# Mutating a minibinder against a Xanthomonadaceae bacteriohemerythrin

The binder covered a mostly helical surface of bacteriohemerythrin from Xanthomonadaceae. Alanines, valines and tyrosines formed the middle of this patch, with arginines and glutamates around it. The 90-residue starting design lay against it mainly through helices 1 and 4.

Target sequence: MAFFEWTPRLSVGIDSVDRQHRLLINYINELDDAVAQGRGSAVLKGMLERLRNYTRVHFAYEEAMFQVYRYEEANDHAHAHHAFVGMIEDCERRHARGENNVGDELLKYLKSWLSDHILIEDKTYAEVLIPRGAR

Starting binder: MEIELTEEEKEEFSKLAKEIYKLIKESVDQTYPPEERERVEERIRKREKLPKEIEKAISGKPIANEVMDMIKEFVNDFLEALYEEYKRSQ

Predicted structure:
Amino acid sequence: MAFFEWTPRLSVGIDSVDRQHRLLINYINELDDAVAQGRGSAVLKGMLERLRNYTRVHFAYEEAMFQVYRYEEANDHAHAHHAFVGMIEDCERRHARGENNVGDELLKYLKSWLSDHILIEDKTYAEVLIPRGAR
Amino acid sequence: MEIELTEEEKEEFSKLAKEIYKLIKESVDQTYPPEERERVEERIRKREKLPKEIEKAISGKPIANEVMDMIKEFVNDFLEALYEEYKRSQ
């Protein structure tokens, strides 16, 4: 069983978003595997960079959807996106300084944050935007 | 469903679409050294006209779903390509 298991409960009902969420979950699981295997600092650095980049692109995609379908809570949602990306960037800076910050606690935080964000924030926008044509 | 964007909305969406393209290019540059990124860049080059097609659709009289379908295709193809290349390099 994967560290972060994708289940139908996580579906927001928009195929493009569900596919992107699965990719983000895959990246978190790859990071968990690398930590469990004791992979070196350079490997973990690269995995954090990939996670940040994928997260930024995914969030930009959702924010484009908010613009097209005129989601009323777009700014509040984007604020949450910005905060999460900022946290990953801080994690990257601390790791680059030699801090031992990429481990079980970070992974539990990433999983918890993304799971709650999907189940609460993303499901909320999906219920509003699907009737407006989002798919 | 047909939604016509106002001129102000078109400008904001055009900026966001350009930002998405920029993020994709930066992700490749930051993730891979030049000698390792060739296959991902080749897949992006096969779609090199798509950013211009998105810009053109936005500036015209876009139907919201058509514009989002173009963005969706671009973003999903890129994200899947980048993940596939990452897995191949493991």

All structures and outcomes here were computed, and none was confirmed by experiment. Each round mutated the template, meaning the best binder so far. Mutated positions always belong to the binder, and their partners are marked as the target's.

## Round 1: L23->Q/L79->D

L23 in helix 1 rested on target R56, and L79 in helix 4 on target Q20, Y54 and V57. Predicted engagement of the target waned sharply. The variant could not be placed reliably, so its contacts were unknown. Burying a charge at 79 was a plausible cause, though L23->Q may have contributed.

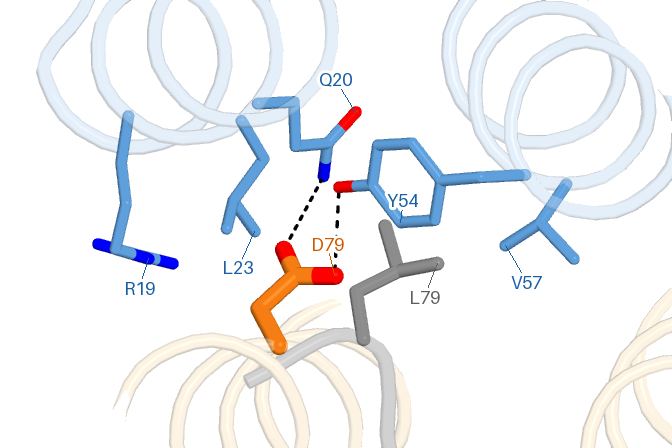
L79->D, with the old side chain gray, the new one orange, and target residues including Q20, Y54 and V57 blue. In every panel, a dashed line is a polar contact in that particular model; the text follows the consensus of the predictions, so the two can differ.

## Round 2: T31->V/N65->S

Loop residue T31 touched target R50 and hydrogen-bonded to target N53. N65 in helix 4 hydrogen-bonded to target Y69 and met target G133 and R135. With both mutations introduced, binding was predicted to improve, and the variant became the template. V31 kept only target R50, and S65 merely grazed the surface, while binder I3 and Y32 reached target R70 and R50, respectively. The two hydrogen bonds were apparently dispensable.

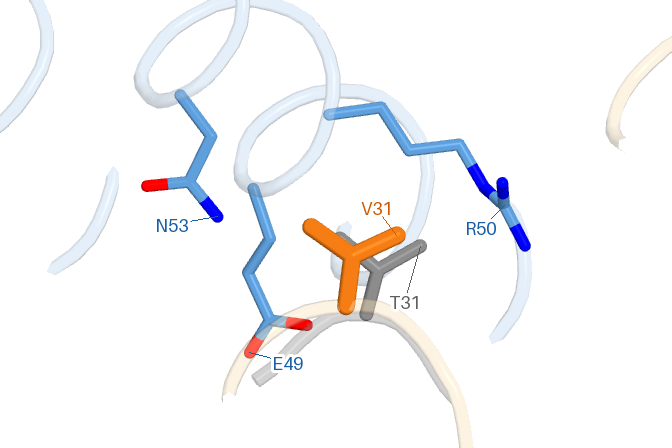
T31->V beside target E49, R50 and N53.

## Round 3: L16->W/Y86->W

L16 in helix 1 touched target A64, and Y86 in helix 4 lay against target Y27, E30 and R50. The variant's predicted affinity increased, and both mutations were kept. W16 spanned target E63, A64 and Q67, while W86 exchanged target Y27 for M47. The larger rings probably covered more surface, though neither was tested alone.

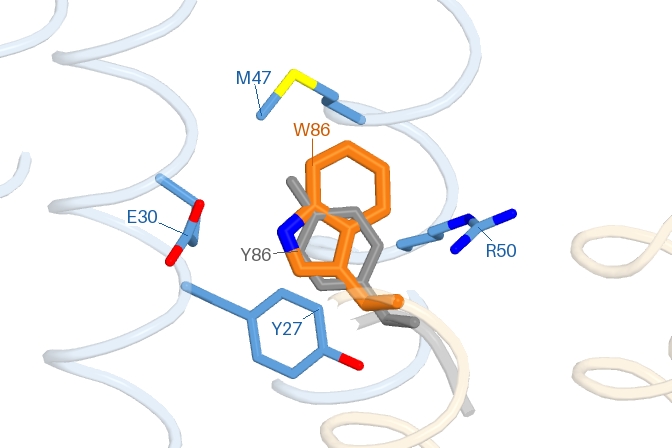
Y86->W with target Y27, E30, M47 and R50.

## Round 4: L79->M/E85->N

In helix 4, L79 contacted target Q20, Y54 and V57, while E85 had no lasting partner. Modelled engagement intensified, making this the template. M79 lay against target Q20 and L23, and N85 hydrogen-bonded to target R50. The gain may have come from that bond or from the fit of a flexible, still nonpolar methionine.

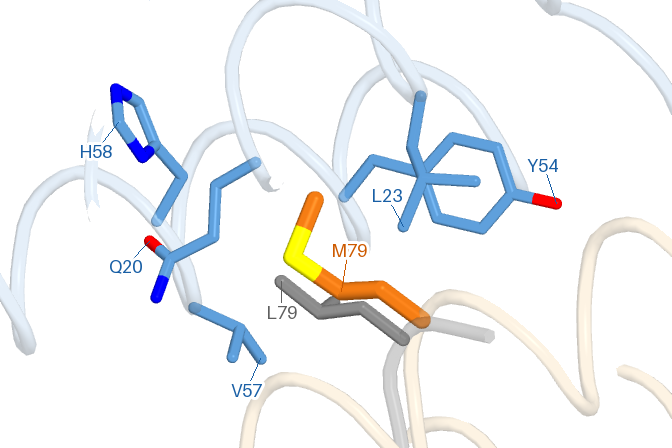
L79->M among target Q20, L23, Y54 and V57.

## Round 5: I20->D/I71->M

I20 in helix 1 covered target A60, and I71 in helix 4 leaned on target Y61. With this pair, binding was expected to weaken greatly, so the template stood. M71 retained its partner, but D20 only brushed target V57 and A60. A carboxylate was probably ill suited to that nonpolar patch.

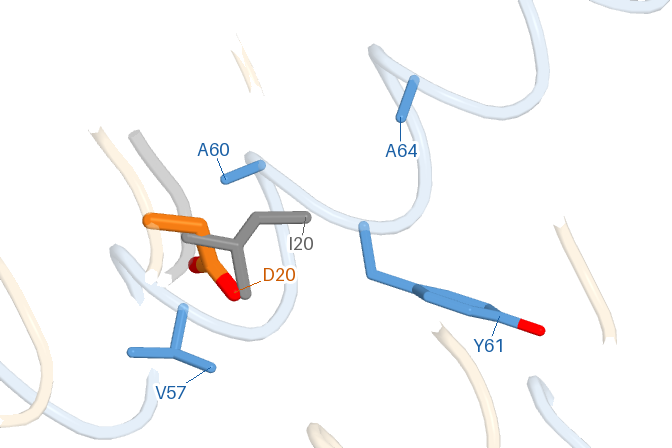
I20->D facing target V57, A60, Y61 and A64.

## Round 6: E9->K/K72->S

E9 in helix 1 made a salt bridge with target R70 and a backbone hydrogen bond to target Q67. K72 in helix 4 touched target S16 and Y61, near the like charge of target R135. Computed affinity decreased steeply, and the pair was dropped. K9 lost both bonds, and S72 kept only target Y61. Reversing a charge beside an arginine was a likely cost.

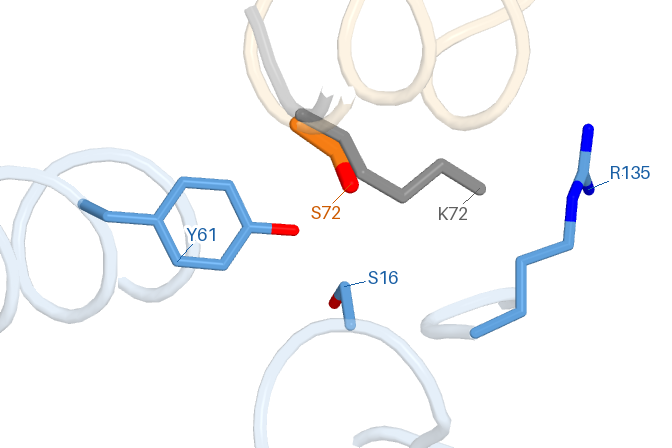
K72->S near target S16, Y61 and R135.

## Round 7: M1->Y/F13->Y

The terminal M1 skimmed target P131, R132 and G133, while F13 in helix 1 sat on target V68. Predicted engagement waned severely, and neither mutation was kept. No dependable binding arrangement emerged to explain why. A hydroxyl at 13 might have been costly to bury.

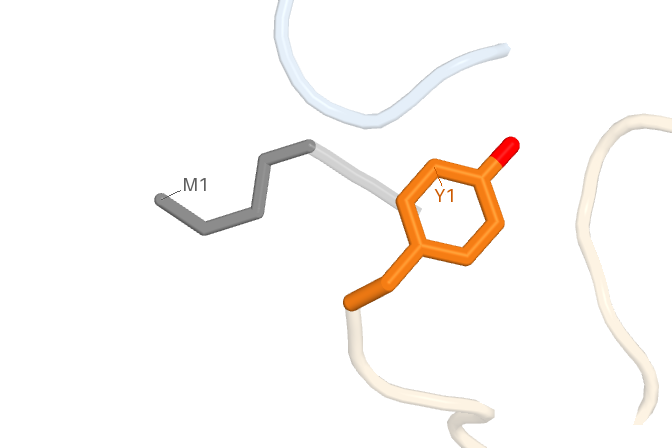
M1->Y, with the variant laid onto the template's pose and no target residue near enough to draw.

## Round 8: W16->K/N76->M

W16 covered target A60, E63, A64 and Q67. N76 in helix 4 touched target R19 and hydrogen-bonded to target Q20. Introducing the pair improved modelled binding, and both were carried forward. K16 formed a salt bridge with target E63 and kept the other three partners, while M76 lay along target R19 and Q20. Lysine's long stem and charged tip plausibly suited this mixed surface, though M76 could share the credit.

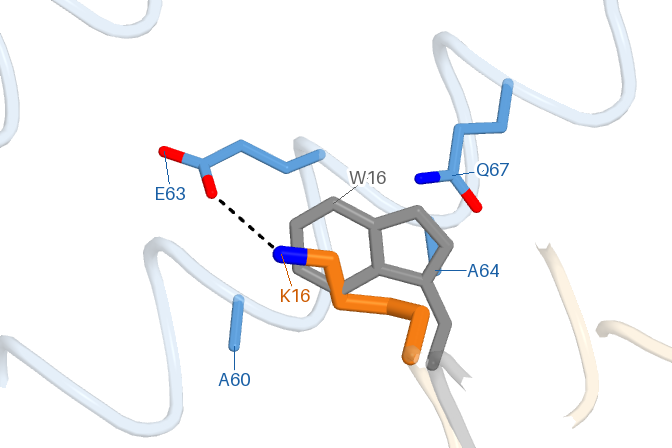
W16->K alongside target A60, E63, A64 and Q67.

## Round 9: V75->T/F78->K

Midway along helix 4, V75 contacted target Q20, V57 and Y61, and F78 also met target V57. Predicted affinity decreased greatly, leaving the template unchanged. T75 retained only target Y61, and K78 found no stable partner. The polar replacements probably disrupted the hydrophobic cover over target V57.

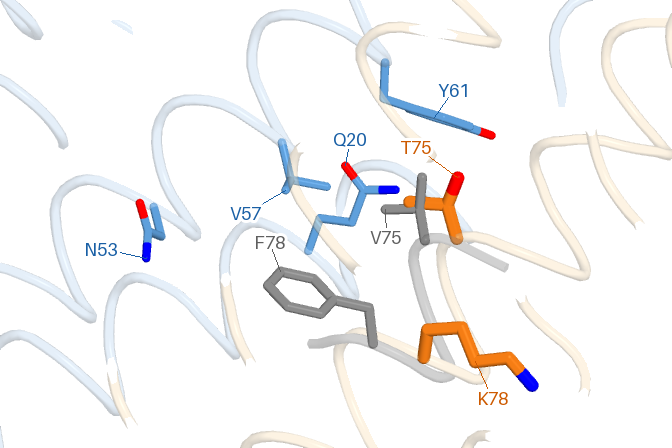
V75->T/F78->K with target Q20, N53, V57 and Y61.

## Round 10: E2->D/E55->L

Neither E2 in the opening loop nor E55 in helix 3 consistently touched the target. Computed engagement waned, and the variant was set aside. Neither new residue made a lasting contact. Binder S65 lost a hydrogen bond to target R135 amid other shifts, but the contacts offered no direct explanation.

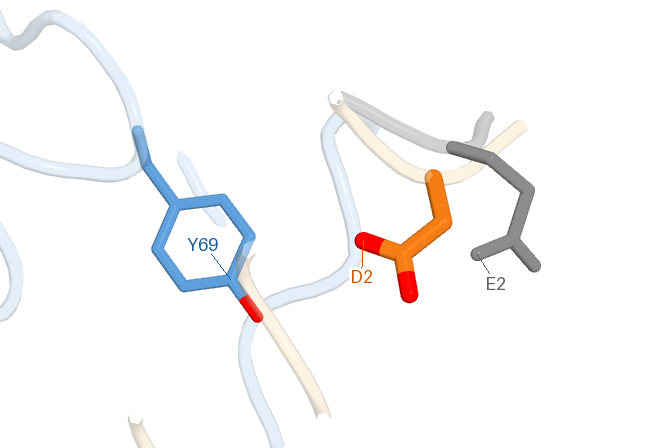
E2->D and target Y69.

## Round 11: F13->M/Q30->E

In helix 1, F13 rested on target V68, and Q30 hydrogen-bonded to target N53. With these mutations, binding was predicted to weaken sharply, and both were discarded. M13 touched target Q67 and V68. Binder E30 kept the hydrogen bond and paired with target R52, but sat near target E49. That repulsion, the missing ring or the loss of binder K16's salt bridge could each have hurt.

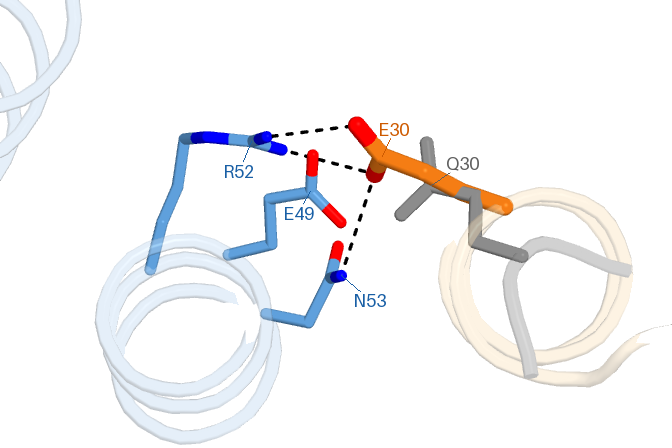
Q30->E among target E49, R52 and N53.

## Round 12: K72->D/A81->E

K72 lay on target S16 and Y61, close to target R135, while A81, also in helix 4, had no regular partner. Predicted affinity was roughly maintained, and the template was retained. D72 kept both packing partners and formed a salt bridge with target R19, while E81 stayed free. Position 72 apparently needed no positive charge, which pointed toward E9->K as the problem in round 6.

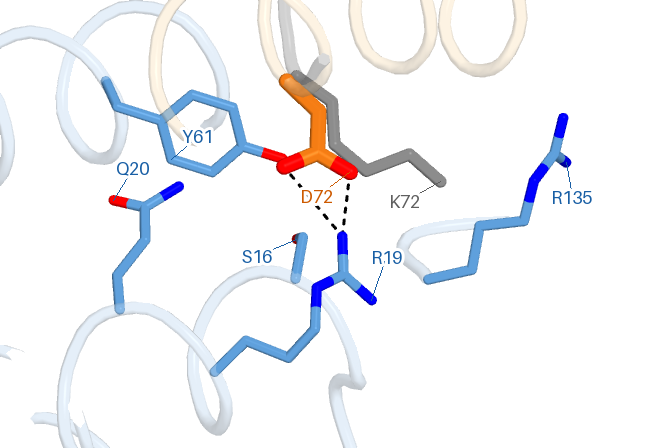
K72->D with target S16, R19, Y61 and R135.

## Round 13: F13->M/A57->L

F13 contacted target V68, whereas A57 in helix 3 was off the interface. Modelled engagement fell steeply, and the pair was rejected. M13 reached target A64, Q67 and V68, while binder K16 lost target A60 and Q67. A second large loss with M13 suggested that extra neighbours could not replace the phenyl ring.

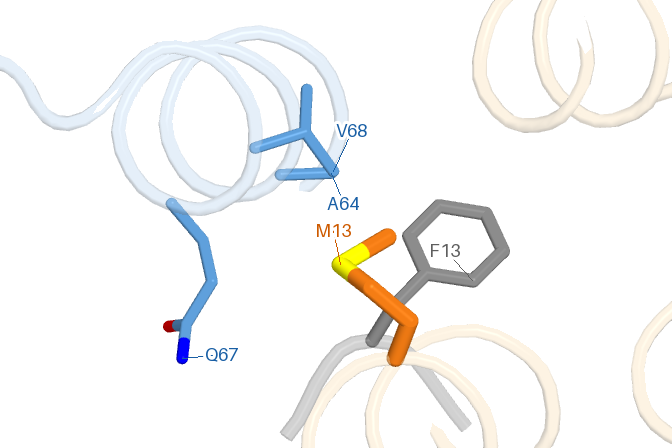
F13->M against target A64, Q67 and V68.

## Round 14: E9->Q/I20->V

E9 paired with target R70, and I20 covered target A60. With both introduced, binding was expected to be much weaker, so neither was adopted. Q9 hardly reached the arginine, while V20 kept its partner. As in round 6, losing the salt bridge was a likely cause, although the smaller valine may also have mattered.

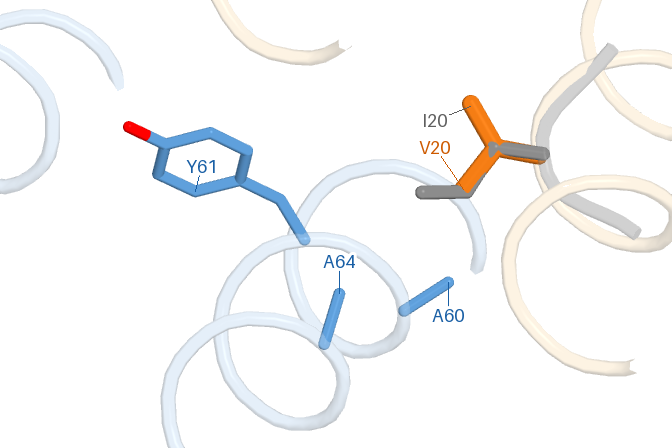
I20->V near target A60, Y61 and A64.

## Round 15: F78->G/W86->A

F78 touched target V57. W86 spread over target Y27, E30, V43 and M47, hydrogen-bonding to the glutamate. Computed affinity decreased, and the template stood. G78 lost its contact, and A86 retained only target Y27. Removing two rings presumably reduced the buried surface, and glycine may have loosened the helix.

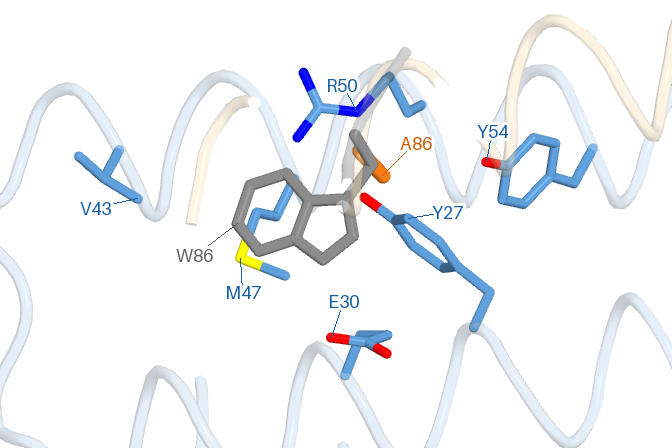
W86->A with target residues including Y27, E30, V43 and M47.

## Round 16: F13->L/L23->A

F13 sat on target V68, and binder L23 on target R56. Predicted engagement waned greatly, and the mutations were dropped. L13 met target A64 and V68, while A23 scarcely reached target R56 and V57. Both smaller side chains may have seated helix 1 less snugly.

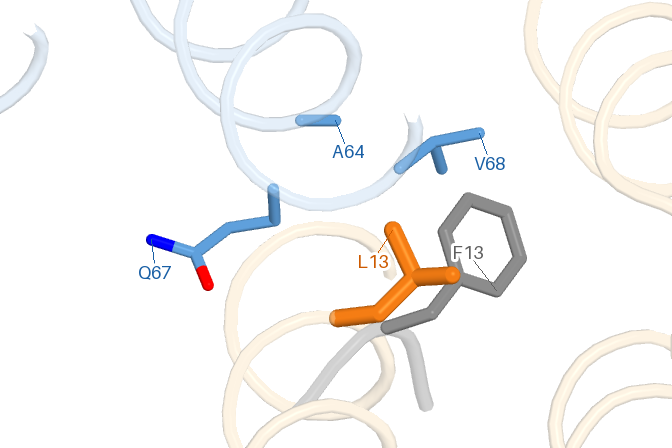
F13->L beside target A64, Q67 and V68.

## The final design

The best design came from round 8 and carried L16->K/T31->V/N65->S/N76->M/L79->M/E85->N/Y86->W. Its interface was modelled with confidence, and its predicted binding was far better than the starting design's.

Final binder: MEIELTEEEKEEFSKKAKEIYKLIKESVDQVYPPEERERVEERIRKREKLPKEIEKAISGKPIASEVMDMIKEFVMDFMEALYENWKRSQ

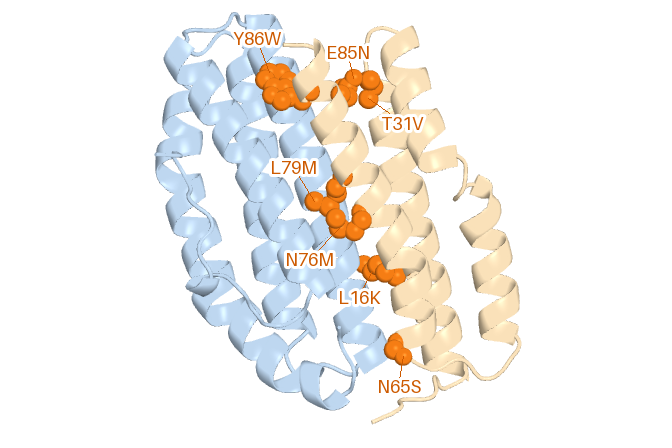
The final complex, with the target pale blue, the binder pale orange, and side chains that differ from the start as orange spheres.

## What this target wants from a binder

Mutations came in pairs, so preferences at single positions remain inferences. The predictions favored a nonpolar centre. In helix 1, that meant F13 on target V68, I20 on target A60 and L23 along target R56. In helix 4, M68, I71, V75, F78 and M79 covered the area around target Y54, V57 and Y61, flanked by M76 and a large aromatic at 86.

At the rim, they favored complementary polar groups: glutamate at 9 for target R70, lysine at 16 for target E63 and asparagine at 85 for target R50. Position 72 appeared to accept either charge.

They disfavored variants that put charges into the centre at 20, 78 or 79, removed the acid at 9, or stripped the rings from 78 and 86. Every variant that replaced F13, even conservatively, was predicted to bind far more weakly.